Student: The target is CcmA, an integral membrane protein from Bacillota involved in cell shape determination.

Target sequence: MLNRRKEGGINGPLTLIAHDVRFKGALHGKGSLRVDGDLEGEIDMDGDVVIGEGGKVNATVKSKNLTVAGSLKGKAVVHNRLQISATGRVEGDVQAGRLAVEEGGILLGQCSACPGKEEASTAEVLDRAAFAAKKKLGAVKDAQ

Starting binder: SNSSRSYNEAYLPFKDGATIKLTLDKKKKEIIVDIEVDKNSPLYEELKNIEFKESYDPKTKTYTLSFQVGNLKIEYIAKQ

Predicted structure:
């Protein structure tokens, strides 16, 4: 019996919602989940979740790590790292330990740290200050 | 106009009355950071004095701009 983790690159047990699959329901478990199809409902994985470029997820997602290269609509609670890839789109509120956004990635909704954010004020802003910064990312002139 | 999606922007709104927009200018190799925050937000002083860490991986030609808002660590990852 071959162990098929050699090509998958996913640690532990893997659940796959393949392209063109439509799943409606709740997924709870340990291990990794990859969604390349359409999922609606709830995801609660003690492990890594990857929404592939073709994946469309309309759900509440709880995971250790989450990578979004497709579309996520709903709430995400990511205990460690949420990564929004260049093709990724997240609509809804996200909580994470770390948020990584690649250029082109889209977040429409609010982001915050995972625990202990009870003191959040309203997003209604009437007296705003604006700060601007320009950061030159310099493979060219990171000198010595 | 209809598809401003091709713009190299990341928009990060926070419930604490703060919004951070990151715009990549690939020609100048710059990331423009626009921060708006409610003066009464608990994040106001932190964002006013925000610090950035920069890194570049020449193997993947990837820039990473790292910073933190409250307890949330943020990385903006841009490719050449």
């Amino acid at each position: 019996m071959l162990n098929r983790r050699k090509e998958g690159g996913i640690n532990g047990p893997l659940t796959l919602i393949a392209h063109d699959v439509r799943f409606k329901g709740a997924l709870h478990g340990k291990g990794s989940l990859r969604v390349d199809g359409d999922l609606e409902g709830e995801i609660d994985m003690d492990g890594d979740v990857v929404i592939g470029e073709g994946g469309k997820v309309n759900a509440t997602v709880k995971s250790k790590n989450l990578t979004v290269a497709g579309s996520l609509k709903g709430k995400a609670v990511v205990h460690n790292r949420l990564q929004i890839s260049a093709t990724g789109r997240v609509e809804g509120d996200v909580q994470a330990g770390r948020l990584a956004v690649e250029e082109g990635g889209i977040l429409l909704g609010q982001c915050s740290a995972c625990p202990g954010k009870e003191e959040a004020s309203t997003a209604e802003v009437l007296d705003r200050a604006a700060f601007a910064a320009k950061k030159k990312l310099g493979a060219v002139k990171d000198a010595q | 106009s209809n598809s401003s999606r091709s713009y190299n922007e990341a928009y990060l709104p926070f419930k604490d009355g703060a919004t951070i927009k990151l715009t990549l200018d690939k020609k100048k190799k710059e990331i423009i950071v626009d921060i708006e925050v409610d003066k009464n937000s608990p994040l106001y002083e932190e964002l006013k004095n925000i610090e950035f860490k920069e890194s570049y991986d020449p193997k993947t030609k990837t820039y990473t701009l790292s910073f933190q808002v409250g307890n949330l660590k943020i990385e903006y990852i841009a490719k050449q």

All structures and outcomes here are computational predictions for the binding interface, not measurements.

The first mutant carries R5K and Y44Q. Binder Arg5 grazes target Gly104 and Ile106, while Tyr44, in the binder's helix, rests on target Ala129 and Phe131. Would binding get stronger?

Tutor: No, it is predicted to weaken sharply, with no reliable placement on the target. Glutamine probably covers Phe131 less well than an aromatic ring, though R5K may contribute. The starting design remains our reference.

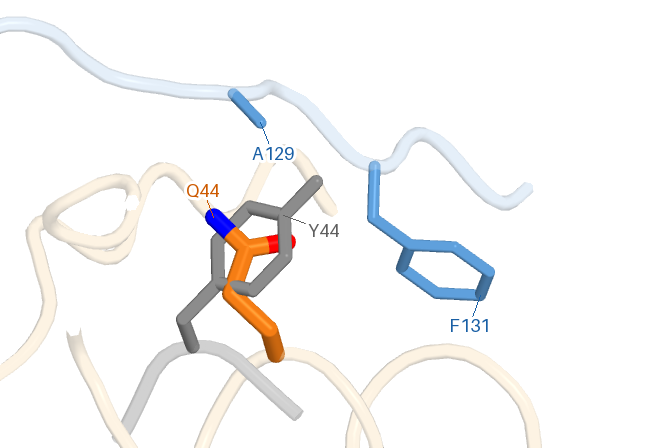
Y44Q beside target Ala129 and Phe131, with the old side chain gray, the new one orange and target residues blue. Throughout, dashed lines are the polar contacts of just the one model drawn; the discussion ignores those that don't recur across predictions.

Student: Binder Leu72 nestles among target Ala96, Arg98, Leu99 and Cys111 to Ala113. Lys73 lies against Arg98 and makes backbone hydrogen bonds to target Gly97 and Leu99. Are L72A and K73H harmful or helpful?

Tutor: Very harmful, the prediction suggests, and the binding mode becomes uncertain. Alanine may be too small to fill leucine's space, but histidine's effect cannot be separated out.

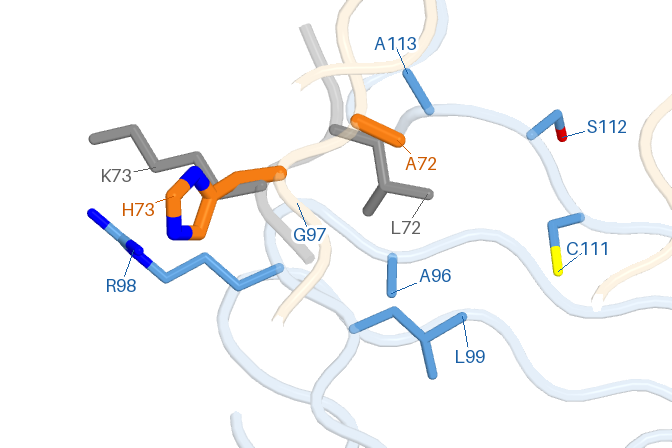
L72A and K73H with target Ala96 to Leu99 and Cys111 to Ala113.

Student: Binder Asn8 only brushes target Glu103, and Asp16 skims target Glu119 and Ser121. Would N8K with D16L hurt the binder's grip?

Tutor: Yes, predicted binding weakens, and no dependable complex emerges. Such faint contacts don't explain the loss.

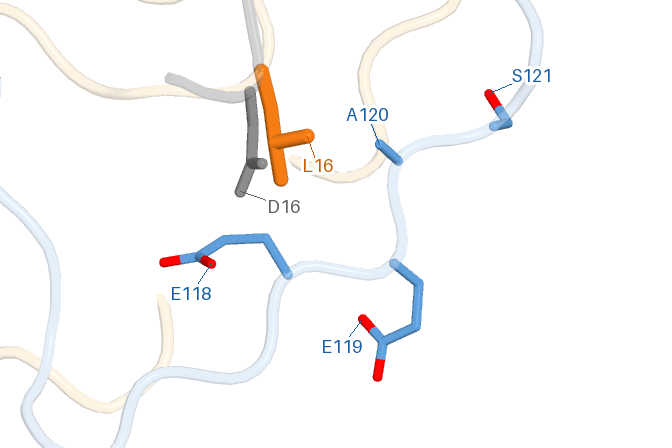
D16L near target Glu118 to Ser121.

Student: Binder Pro13 lies on target Gly109 and Gln110 and bonds to the Cys111 backbone. Tyr76 sits against target Val101 and Glu103. Is P13E with Y76F better, worse or the same as the reference?

Tutor: Much worse in the prediction, with no trustworthy arrangement. Losing either proline's rigidity or tyrosine's hydroxyl could be responsible.

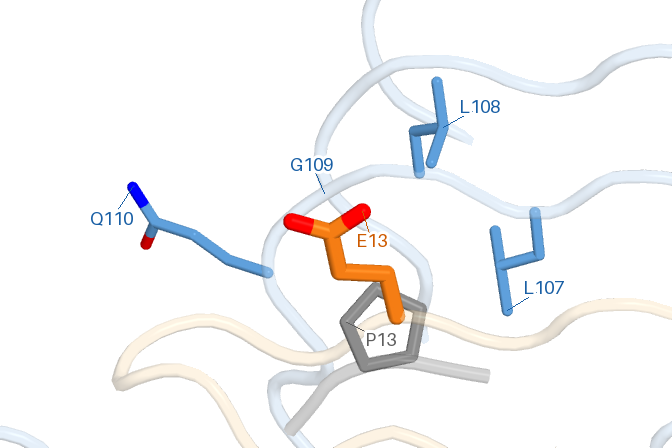
P13E beside target Leu107 to Gln110.

Student: Binder Lys15 leans on target Gln110, while Val37 touches target Phe131 and pairs with the Ala129 backbone. Does binding rise after K15G and V37A?

Tutor: No, it is expected to fall, and the docking is uncertain. Both mutations remove packing surface, and alanine suits a strand less than valine, so either could matter.

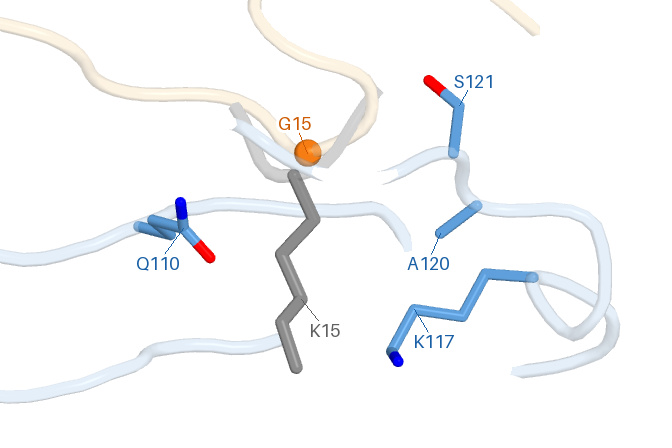
K15G laid onto the reference pose, with target Gln110, Lys117, Ala120 and Ser121.

Student: Binder Phe14 contacts target Cys111. Lys39 lies along target Asp127 to Ala129, holding Asp127 by a salt bridge and a backbone bond. With F14A and K39L, would binding strengthen?

Tutor: No, modelled binding drops steeply, and the binder finds no convincing position. Alanine gives up the ring and leucine cannot form the salt bridge, both plausible costs.

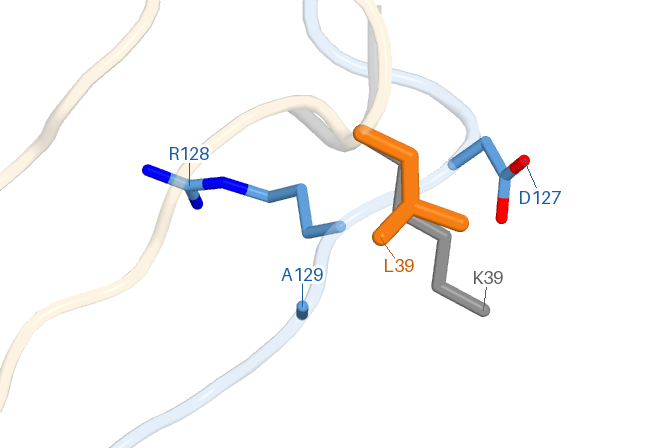
K39L laid onto the reference pose, with target Asp127, Arg128 and Ala129.

Student: What about I32M with K39R? Binder Ile32 hardly reaches target Ala133, and Lys39 has that bridge to target Asp127. Harmful or helpful?

Tutor: Neither, going by the prediction, so the reference stays. Met32 reaches target Lys134. Arg39 keeps the bridge and backbone bond, though it loses packing on Arg128 and Ala129. Together with the leucine mutant, this suggests positive charge is useful here.

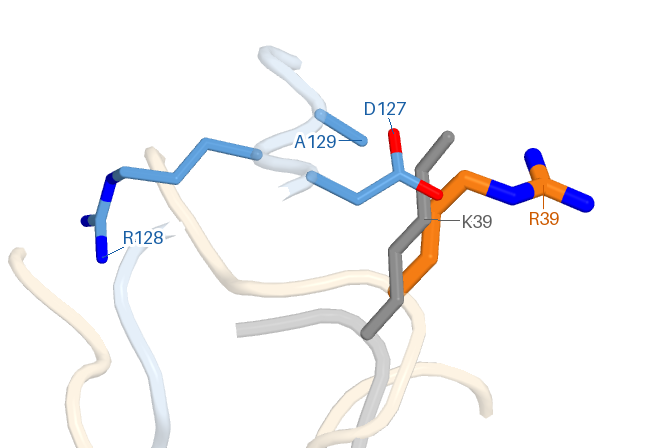
K39R with target Asp127, Arg128 and Ala129.

Student: Binder Lys29 pairs with the backbone of target Leu137. Tyr63 covers target Leu137 and Gly138 and bonds to the Ala139 backbone. Would K29G with Y63S hurt the grip?

Tutor: No, predicted binding improves, and this becomes the reference. Gly29 keeps the backbone bond. Ser63 still touches Leu137 and now bonds to the backbone of Gly138, on which binder Tyr56 also settles. Removing a lysine near target Lys134 to Lys136 may ease repulsion, but neither mutation is tested alone.

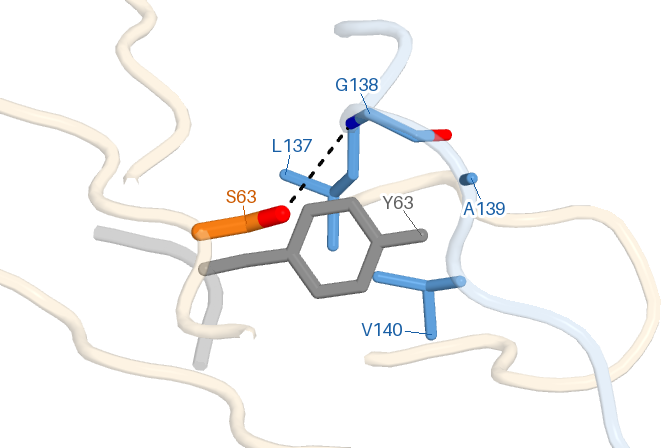
Y63S with target Leu137 to Val140.

Student: Binder Ser1 has no lasting target contact, and Tyr76 rests on target Val101 and Glu103. How does S1H with Y76F compare with the reference?

Tutor: It is predicted to be far worse, with no clear binding mode. Since Ser1 lies off the interface and Y76F appears in an earlier large loss, suspicion falls on the missing hydroxyl.

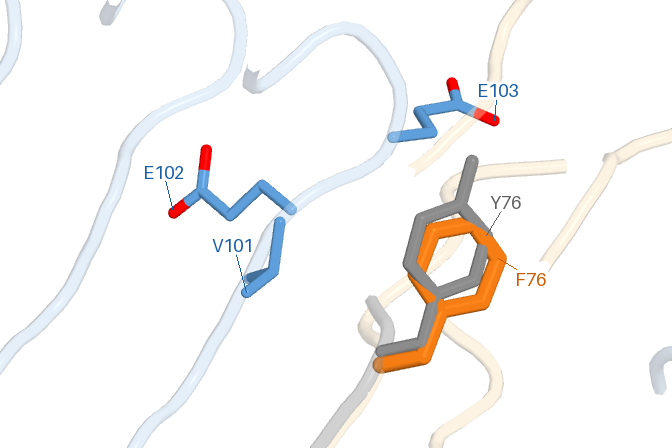
Y76F with target Val101, Glu102 and Glu103.

Student: Binder Asn8 and Lys79 both graze target Glu103, while Ser63 contacts target Leu137 and Gly138. Does binding rise after N8S, S63Y and K79Y?

Tutor: Yes, computed binding rises greatly, and all three join the reference. Tyr79 lies across target Glu102 and Glu103 and hydrogen-bonds to both. The restored Tyr63 covers target Leu137 and Val140, while Ser8 stays peripheral. Binder Glu54 gains Val140, and Tyr56 leaves Gly138. Tyr79's combination of ring and hydroxyl is a likely contributor, though it isn't isolated. Evidently serine at 63 is not essential.

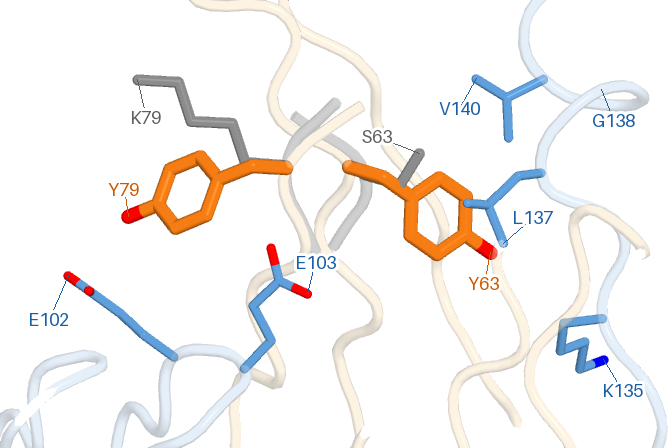
S63Y and K79Y with target Glu102, Glu103, Lys135, Leu137, Gly138 and Val140.

Student: Binder Glu9 skims target Gly105. Ile77 touches target Glu102 and pairs with the backbone of Val101 and Glu103. Would E9H with I77Y strengthen binding?

Tutor: No, it is predicted to weaken instead. His9 remains marginal. Tyr77 keeps the pairing and adds packing on target Ala100 and a hydrogen bond to target Arg81, while binder Glu54 loses Val140. The contacts don't readily explain the decline, though isoleucine's branched shape may suit this strand better.

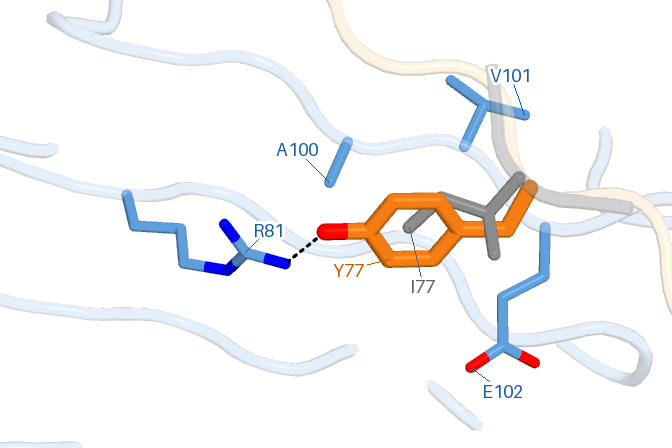
I77Y with target Arg81, Ala100, Val101 and Glu102.

Student: Binder Lys73 lies against target Arg98, while Glu75 touches target Ala100 and forms a salt bridge with Arg81. Both pair with the target's backbone. Are K73T and E75Y harmful or helpful?

Tutor: Helpful, according to the prediction, and both enter the reference. The backbone bonds persist, and Tyr75 gives up the bridge to lie over Arg98 and Ala100. Threonine favors strands and removes a positive charge beside Arg98, while an aromatic ring can stack against arginine, so either may help. Elsewhere, binder Lys15 gains a bridge to target Asp93 and Phe14 reaches target Ala113, while Leu72 leaves Cys111 and Ser112.

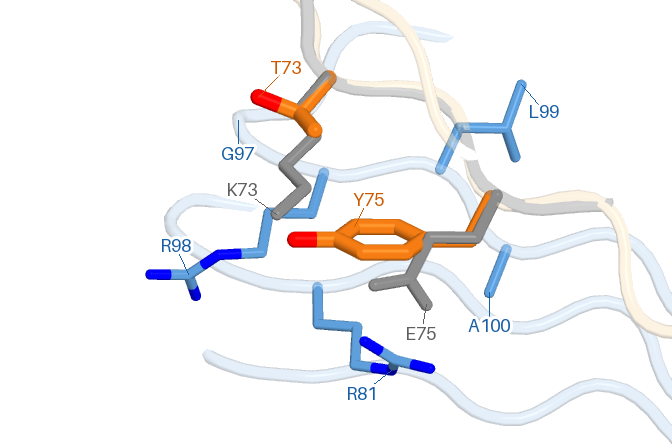
E75Y and K73T with target Arg81 and Gly97 to Ala100.

Student: Binder Glu30 touches target Lys134 and forms a salt bridge with Lys136, and Asp38 forms one with target Arg128. Would E30Q with D38L hurt the grip?

Tutor: Yes, predicted binding weakens greatly. Gln30 only brushes the target, and Leu38 touches Arg128 without a charge to pair with it. Binder Lys15 also loses Asp93. This basic stretch of the target probably needs acidic partners.

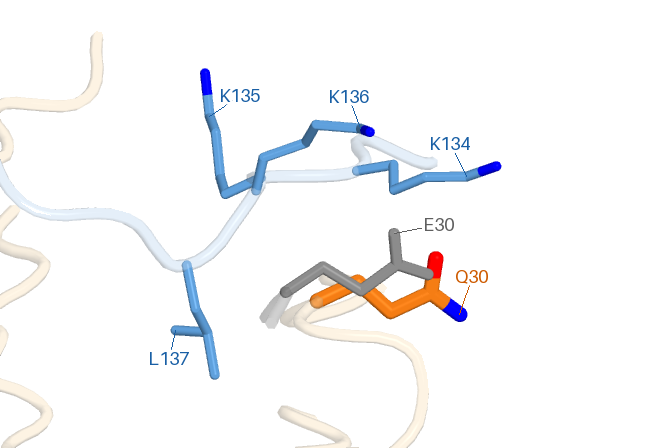
E30Q with target Lys134 to Leu137.

Student: Binder Glu54 now only grazes target Lys135 and Lys136, and Tyr76 still rests on target Val101 and Glu103. Is E54T with Y76F better, worse or the same?

Tutor: Far worse, as modelled. Thr54 contacts Lys135 and target Leu137 and bonds to the Gly138 backbone, but Phe76 scarcely reaches tyrosine's partners, and binder Lys15 loses its bridge. Every mutant containing Y76F falls sharply, so the hydroxyl probably matters, although losing an acid near the lysines could also cost something.

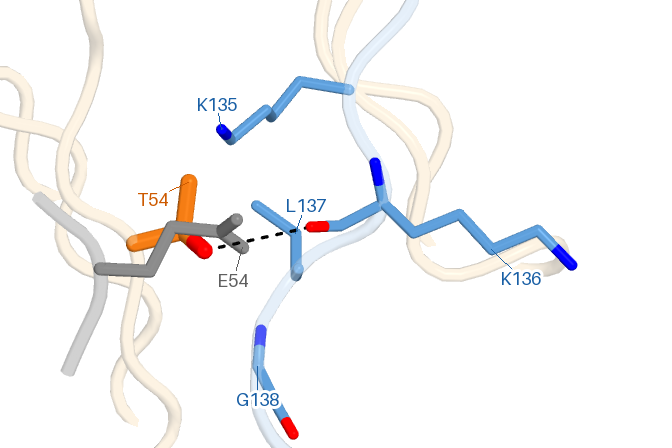
E54T with target Lys135 to Gly138.

Student: Binder Ile31 packs against target Leu137 and pairs with the Lys135 backbone, while Gln80 has no stable contact. Does binding rise after I31Q and Q80R?

Tutor: No, it is predicted to fall a long way, leaving the placement unresolved. A polar side chain replacing isoleucine against Leu137 seems the likelier cause.

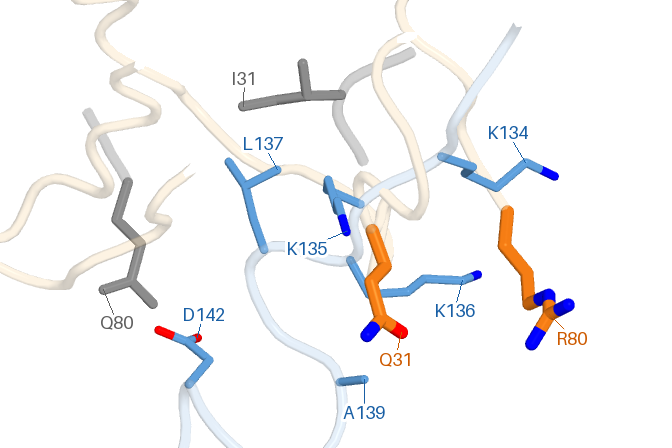
I31Q and Q80R laid onto the reference pose, with target Lys134 to Leu137, Ala139 and Asp142.

Student: Binder Phe14 covers target Cys111 and Ala113, and Leu72 lies along target Ala96 to Leu99. With F14L and L72M, would binding get stronger?

Tutor: No, it is expected to weaken. Leu14 keeps only Cys111, and Met72 shifts over to Cys111 through Ala113. Binder Lys15 loses target Asp93, and Asp16 loses its bond to the Ala113 backbone. Both replacements are hydrophobic, so shape appears to matter here too.

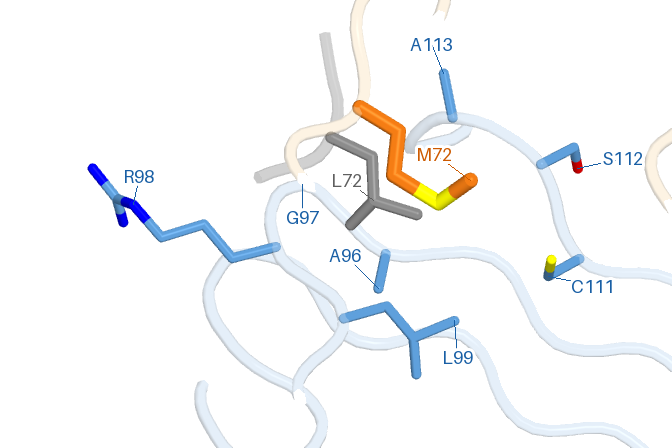
L72M with target Ala96 to Leu99 and Cys111 to Ala113.

Student: Binder Ile35 packs against target Phe131 and pairs with its backbone, while Leu47, in the helix, just brushes that ring. Are I35V and L47D harmful or helpful?

Tutor: Very harmful in the prediction, with no credible docking. Valine offers less cover, and aspartate puts a charge near a hydrophobic patch and may unsettle the helix. Either could explain it.

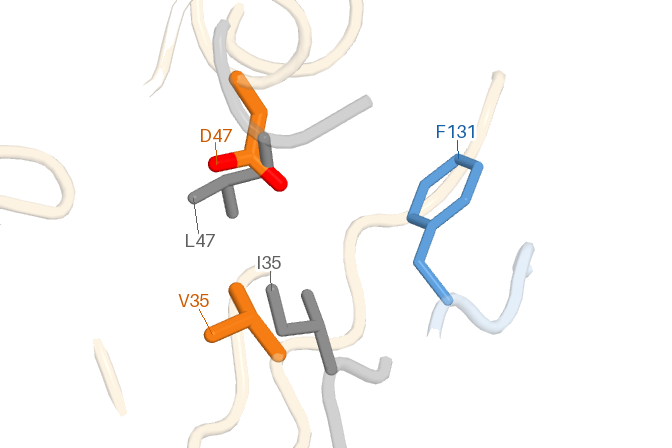
I35V and L47D laid onto the reference pose, with target Phe131.

Student: Which design is best overall?

Tutor: The one carrying N8S, K29G, K73T, E75Y and K79Y. Its predicted binding is far better than the starting design's, and its interface is modelled with confidence.

Final binder: SNSSRSYSEAYLPFKDGATIKLTLDKKKGEIIVDIEVDKNSPLYEELKNIEFKESYDPKTKTYTLSFQVGNLTIYYIAYQ

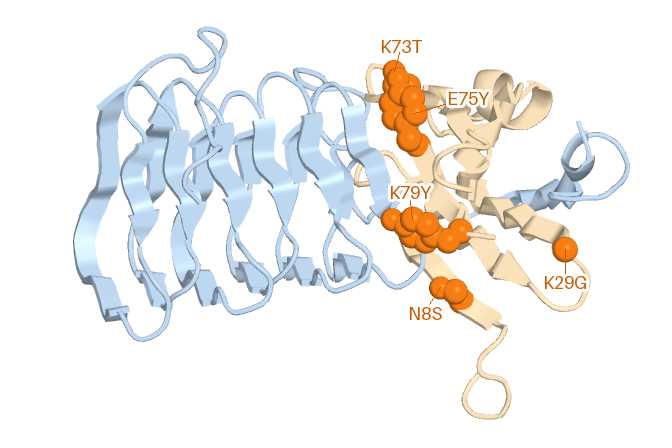
The final complex, with the target pale blue, the binder pale orange and side chains that differ from the start as orange spheres.

Student: What does this target want from a binder?

Tutor: The predictions favor extensive backbone pairing: binder residues 29 to 39 along target Asp127 to Leu137, residues 73 to 77 along target Gly97 to Glu103, and residues 13 and 15 at target Cys111.

The side-chain preferences are inferences, since mutations come in groups. The predictions favor hydrophobic cover for target Phe131 from binder Ile35, Val37 and Tyr44, and Ile31 against target Leu137. Phe14 and Leu72 seem to fit their patches closely. Along the target's Arg98 to Glu103 stretch, the favored binder residues are Thr73, Ile77 and tyrosines at 75, 76 and 79. Charges should complement the target: acids at binder 30 and 38 for Lys136 and Arg128, lysine or arginine at 39 for Asp127, and lysine at 15 for Asp93.

The predictions argue against removing Tyr76's hydroxyl, neutralizing those acids, and shrinking the hydrophobic anchors or making them polar. Extra contacts alone, as with Tyr77 or Thr54, do not guarantee better predicted binding.